# Mutating a minibinder against Sphingomonas PCu(A)C

Target, the copper chaperone PCu(A)C: MRIAGLVPFALLALAGCHREAKLSADQAWVRLPAVAGHPGAGYLTIHGGPEAERLLAVESPAAGSTELHESMKMGPGGMTGMQRLDGLDVSANGTVAFAPGGNHVMMFGLSPSLRPGGTVPFSVRFAKGPPLTVEAKVVGAGDAAPY

Starting binder: MERYLMREHDDDTVTFFDGDGNELFEVQEESQEYYRILKPLLDQGLSHGELVDAIFDYLVQLVRQLRQ

Predicted starting complex, target first:
Amino acid sequence: MRIAGLVPFALLALAGCHREAKLSADQAWVRLPAVAGHPGAGYLTIHGGPEAERLLAVESPAAGSTELHESMKMGPGGMTGMQRLDGLDVSANGTVAFAPGGNHVMMFGLSPSLRPGGTVPFSVRFAKGPPLTVEAKVVGAGDAAPY
Amino acid sequence: MERYLMREHDDDTVTFFDGDGNELFEVQEESQEYYRILKPLLDQGLSHGELVDAIFDYLVQLVRQLRQ
Repeated sequence: MRIAGLVPFALLALAGCHREAKLSADQAWVRLPAVAGHPGAGYLTIHGGPEAERLLAVESPAAGSTELHESMKMGPGGMTGMQRLDGLDVSANGTVAFAPGGNHVMMFGLSPSLRPGGTVPFSVRFAKGPPLTVEAKVVGAGDAAPY
Repeated sequence: MERYLMREHDDDTVTFFDGDGNELFEVQEESQEYYRILKPLLDQGLSHGELVDAIFDYLVQLVRQLRQ
């Protein structure tokens, strides 16, 4: 007598809370210029959400204006290039770094009230979604980078 | 697209070019520009990446001012 047993398998439908990737920014900071009237430099990391986006600007009420710049080494011989960016694509679930020697925010007309150890808001503007606000740490010309 | 090039020299001077490779100016050692601009930046102890960012941004600002 052969008994063919069917082992039931249960489909476990786990209705878990998924934390969806969210368009966000962090690790924001500004280096103040050593010489009054020179531009400041802004840095941050942008994390893409579930949809592709385009960064258009990083702005601050503490700056008269800002620009997005990219620096890159150019072949042999110690040549460096820099270009002004009109914007920067943010891939879905991707990361865009603004870090020394790469992308950075050139900041004109910085408020004279800025002090090392303080913070200033960055307003990160995109083509499709609402802007993000992120607090940027302010460091002086000779201070260690905060990240 | 607005583009620039910079060559750093062994004597801590730089040459700045437009995006077409035309020389715009040179910051020579012991010039007024060297002491007012480059030397303060060189003396900060910045990482090279930050130094490049700062030199470019200032020189871009300077070029724009001279063209007005």

All structures and outcomes here are computed predictions, not measurements.

## Round 1

The binder changes G to A at position 49 and F to R at position 56, in helix 2. G49 makes a backbone hydrogen bond with target G101; F56 contacts target T80, G81 and M82. The modelled variant is seemingly a far weaker binder. R56 hydrogen-bonds to target S71 and H104, but A49 loses the backbone bond, perhaps because a side chain crowds target P100.

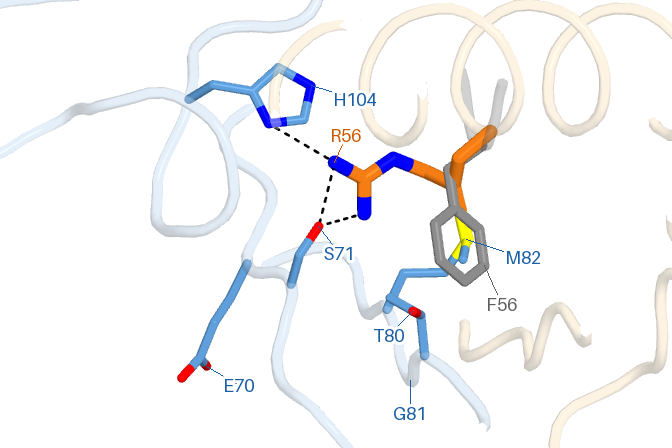
F to R at position 56 near target S71, M82 and H104, with the old side chain gray, the new orange and target residues blue. Throughout, dashed lines are the polar contacts of just the one model drawn; the text follows the consensus of the predictions, so the two can differ.

## Round 2

The mutations are F to A at position 17 and S to M at position 47. Strand residue F17 contacts target M79; loop residue S47 grazes target P100. Prediction places the pair below the working design, still the starting sequence. Neither new residue holds a contact, and lost hydrophobic packing may be the cost.

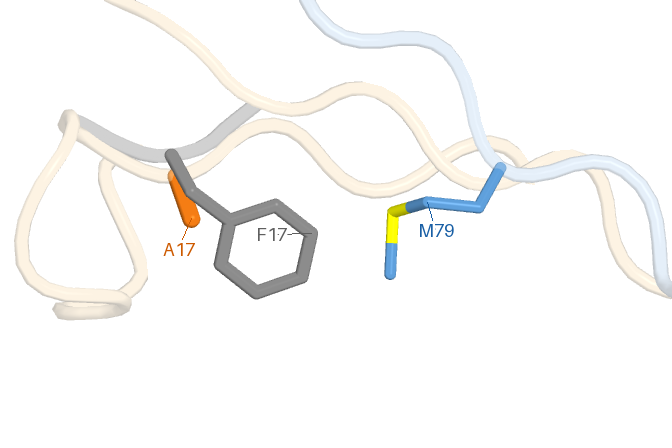
F to A at position 17, beside target M79.

## Round 3

L to F at position 5 accompanies E to R at position 50. L5, in strand 1, touches target M74; E50, in helix 2, lies against target W29, R31 and P100, forming a salt bridge with R31. The pair is likely detrimental to binding. F5 adds target G81 and R50 hydrogen-bonds to the target backbone, but repulsion from R31 probably outweighs these gains.

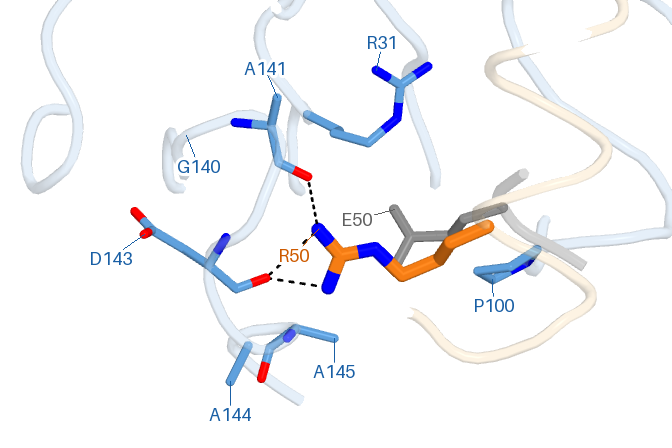
E to R at position 50, near target R31, A141 and D143.

## Round 4

Next come M to D at position 1 and D to Y at position 53. Terminal M1 touches target Q83; D53, in helix 2, hydrogen-bonds to target Y43 and the G101 backbone and rests against H104. Carrying both, the binder is predicted to bind far worse. No reliable pose emerges; tyrosine may be too large for aspartate's polar site.

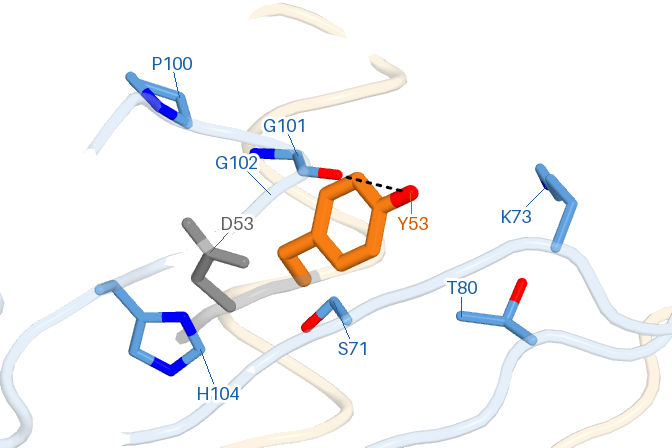
D to Y at position 53, near target S71, G101 and H104.

## Round 5

The mutations are E to T at position 8, in strand 1, and R to V at position 36, in helix 1. E8 brushes target G78 and T80, and R36 target V35 and H38. The modelled interface is plausibly as stable as before. T8 pairs its backbone with G78, while V36 holds no contact. Both side chains appear peripheral, and neither mutation is kept.

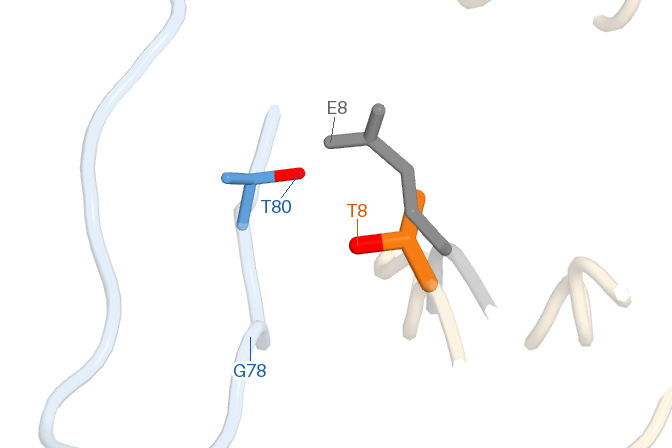
E to T at position 8, beside target G78 and T80.

## Round 6

Y to Q at position 4 joins D to L at position 53. Y4 pairs its backbone with target M82; D53 bonds to target Y43 and G101. The modelled variant seems a much weaker binder and has no dependable pose. Leucine approximates aspartate's shape but lacks its hydrogen-bond acceptors, suggesting that polarity matters here, although Q4 may contribute.

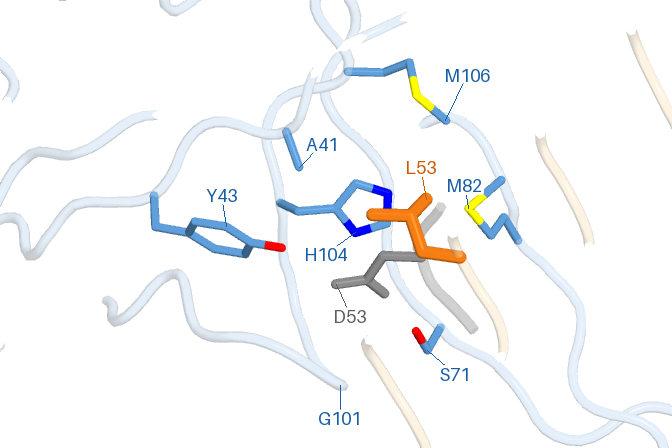
D to L at position 53, near target Y43, G101 and H104.

## Round 7

The N-terminus changes M to F at position 1 and E to L at position 2. M1 touches target Q83, and E2 pairs its backbone with target R84. Prediction puts the pair level with the working design, which stays. F1 bonds through its backbone to Q83, L2 meets target M72 and G81, and binder R3 forms a salt bridge with target E67. The terminus apparently trades one set of contacts for another.

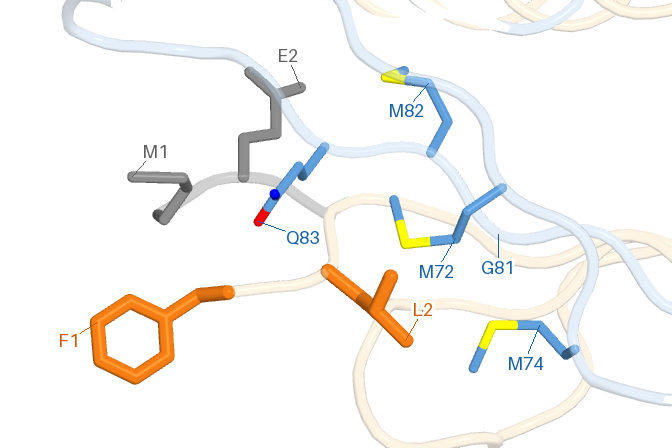
M to F at position 1 and E to L at position 2 near target M72, G81 and Q83, with the old binder laid onto the new pose.

## Round 8

Helix 2 changes E to W at position 50 and Y to Q at position 58. E50 pairs with target R31, and Y58 rests on target H38. Together they are likely very detrimental to binding. Q58 hydrogen-bonds to H38, but W50 loses the salt bridge and its contact with target W29, suggesting that bulk cannot replace charge.

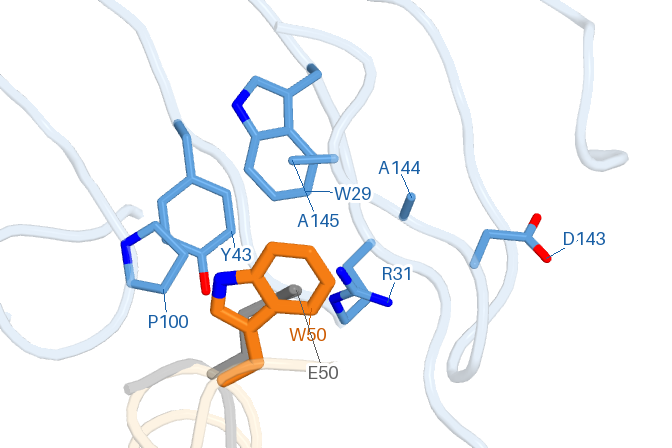
E to W at position 50, near target W29, R31 and P100.

## Round 9

Here helix 2 takes V to P at position 60 and Q to L at position 61. V60 skims target M82; Q61 contacts target P39 and bonds to the G37 backbone. The binder is expected to bind worse. L61 loses both interactions, and binder R64 loses its salt bridge with target E67. Proline, lacking an amide hydrogen, may distort the helix.

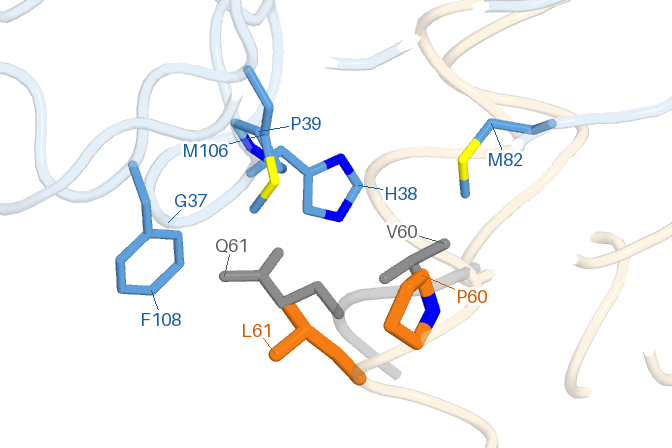
V to P at position 60 and Q to L at position 61, near target P39, M82 and F108.

## Round 10

The mutations are Q to V at position 44, in helix 1, and Q to M at position 61. Q44 touches target A34 and A141, bonding to the latter's backbone; Q61 meets target G37 and P39. The modelled interface is plausibly more stable, and this becomes the working design. V44 retains A141 and M61 retains P39, both without hydrogen bonds. Nonpolar packing may suit these patches, though neither mutation is isolated.

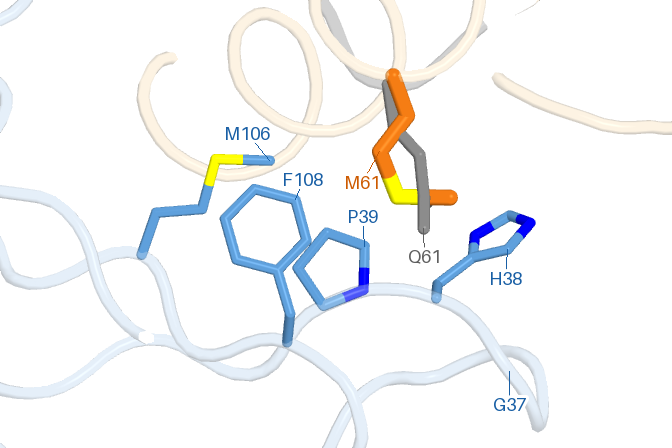
Q to M at position 61, near target G37, P39 and F108.

## Round 11

L to F at position 41 accompanies G to E at position 49. L41, in helix 1, grazes target A34; G49 bonds to target G101. The modelled variant is seemingly a weaker binder. F41 only brushes target H38. E49 contacts target P100 and G101 but, like alanine, loses the backbone bond, suggesting little room for a side chain.

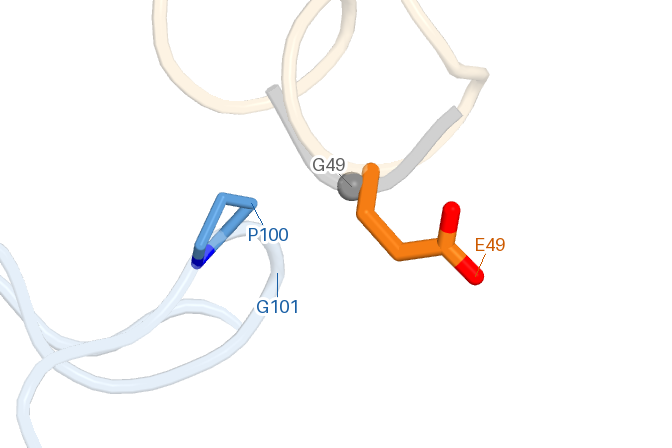
G to E at position 49, beside target P100 and G101.

## Round 12

The binder changes F to G at position 56 and D to N at position 57. F56 covers target T80 through M82; D57 contacts target P39, H104 and M106 and hydrogen-bonds to H69 and H104. Prediction ranks the pair alongside the working design, so it is dropped. N57 keeps the H104 bond, suggesting that charge is dispensable. The contacts do not explain why removing the ring is tolerated.

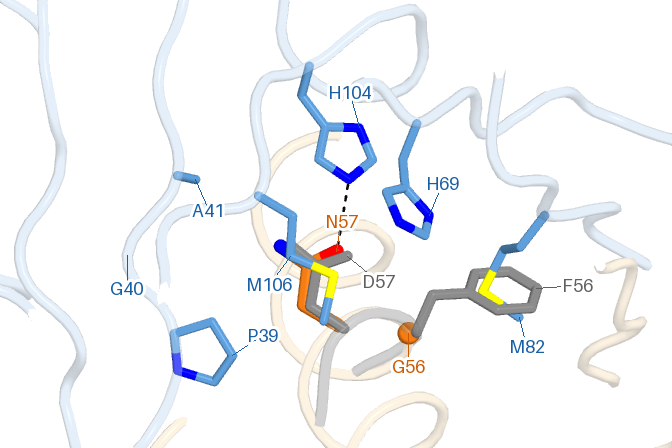
F to G at position 56 and D to N at position 57, near target P39, M82 and H104.

## Round 13

R to V at position 7 joins E to L at position 50. R7, in strand 1, touches target M79 and bonds to the G77 backbone; E50 pairs with target R31. The pair is likely to harm binding severely. No trustworthy pose results; losing two polar anchors may be responsible.

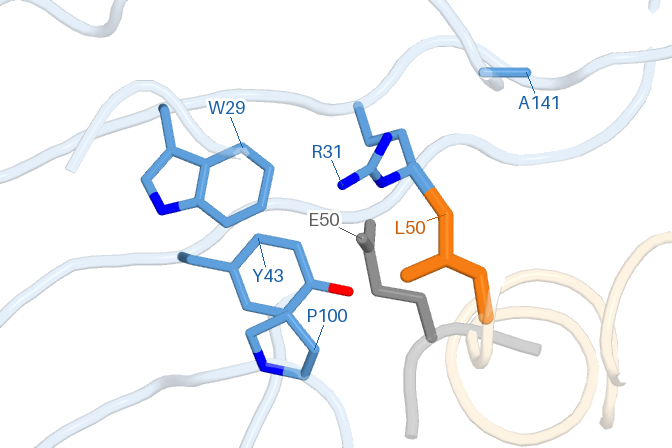
E to L at position 50, near target W29, R31 and P100.

## Round 14

The mutations are L to M at position 46 and F to Y at position 56. Loop residue L46 touches target R31; F56 covers target T80 through M82. Carrying both, the binder is predicted to bind better and becomes the working design. Y56 retains M82, while M46 makes only glancing contacts. Binder Y34 now meets target V35 and H38, and binder L41 meets target A141, so the gain may be indirect.

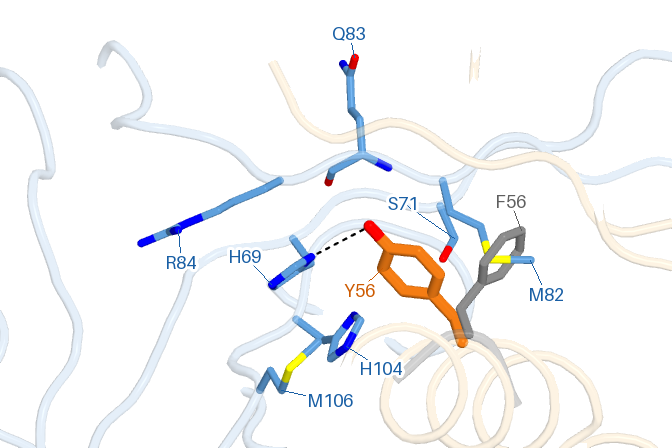
F to Y at position 56, near target S71, M82 and H104.

## Round 15

Next are E to V at position 50 and M to S at position 61. E50 contacts target W29, R31, Y43 and P100; M61 lies against target P39 and F108. The modelled interface is plausibly less stable. V50 keeps R31 and P100 without the salt bridge, and S61 hardly reaches its neighbours. Both are probably too short.

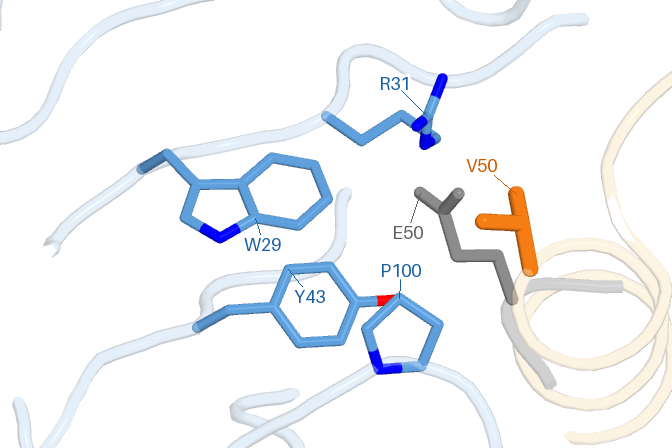
E to V at position 50, near target W29, R31, Y43 and P100.

## Round 16

L to I at position 41 accompanies D to W at position 57. L41 touches target A141; D57 hydrogen-bonds to target H104. The modelled variant is seemingly a far weaker binder. I41 loses its contact, while W57 adds target A41 but forfeits the hydrogen bond. The ring may overfill a site suited to small polar groups.

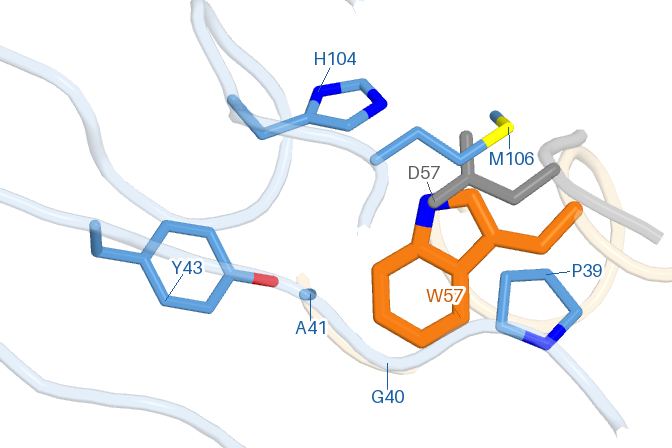
D to W at position 57, near target P39, A41, H104 and M106.

## Final design and target preferences

The best design comes from round 14 and is predicted to bind far better than the start, with a confidently modelled interface. It carries V44, M46, Y56 and M61.

Final binder: MERYLMREHDDDTVTFFDGDGNELFEVQEESQEYYRILKPLLDVGMSHGELVDAIYDYLVMLVRQLRQ

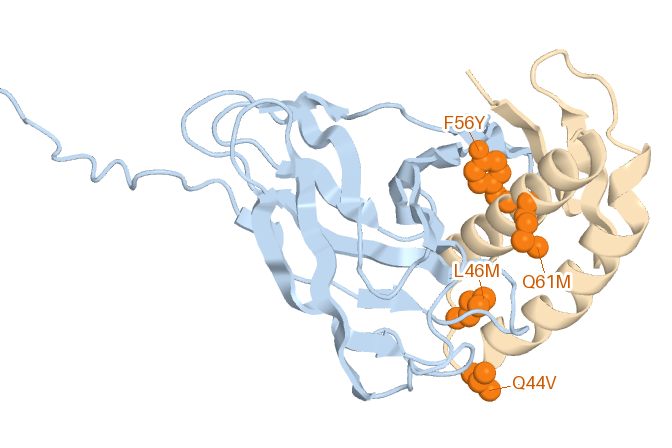
The final complex, with the target pale blue, the binder pale orange and side chains differing from the start as orange spheres.

Because mutations come in pairs, individual preferences are inferred. The predictions favor a binder strand pairing its backbone with target G78, T80, M82 and R84, alongside a helix anchored by polar residues. That helix wants glycine at position 49 against target G101, glutamate at 50 opposite target R31, aspartate at 53 bonding to target Y43 and G101, and aspartate or asparagine at 57 beside target H104. Around this core, the favored combination is tyrosine at 56 over target M82, methionine at 61 against target P39 and F108, and nonpolar residues at 44 and 46. The predictions disfavor side chains at 49, positive or hydrophobic residues at 50, larger or nonpolar residues at 53 and 57, and proline within helix 2.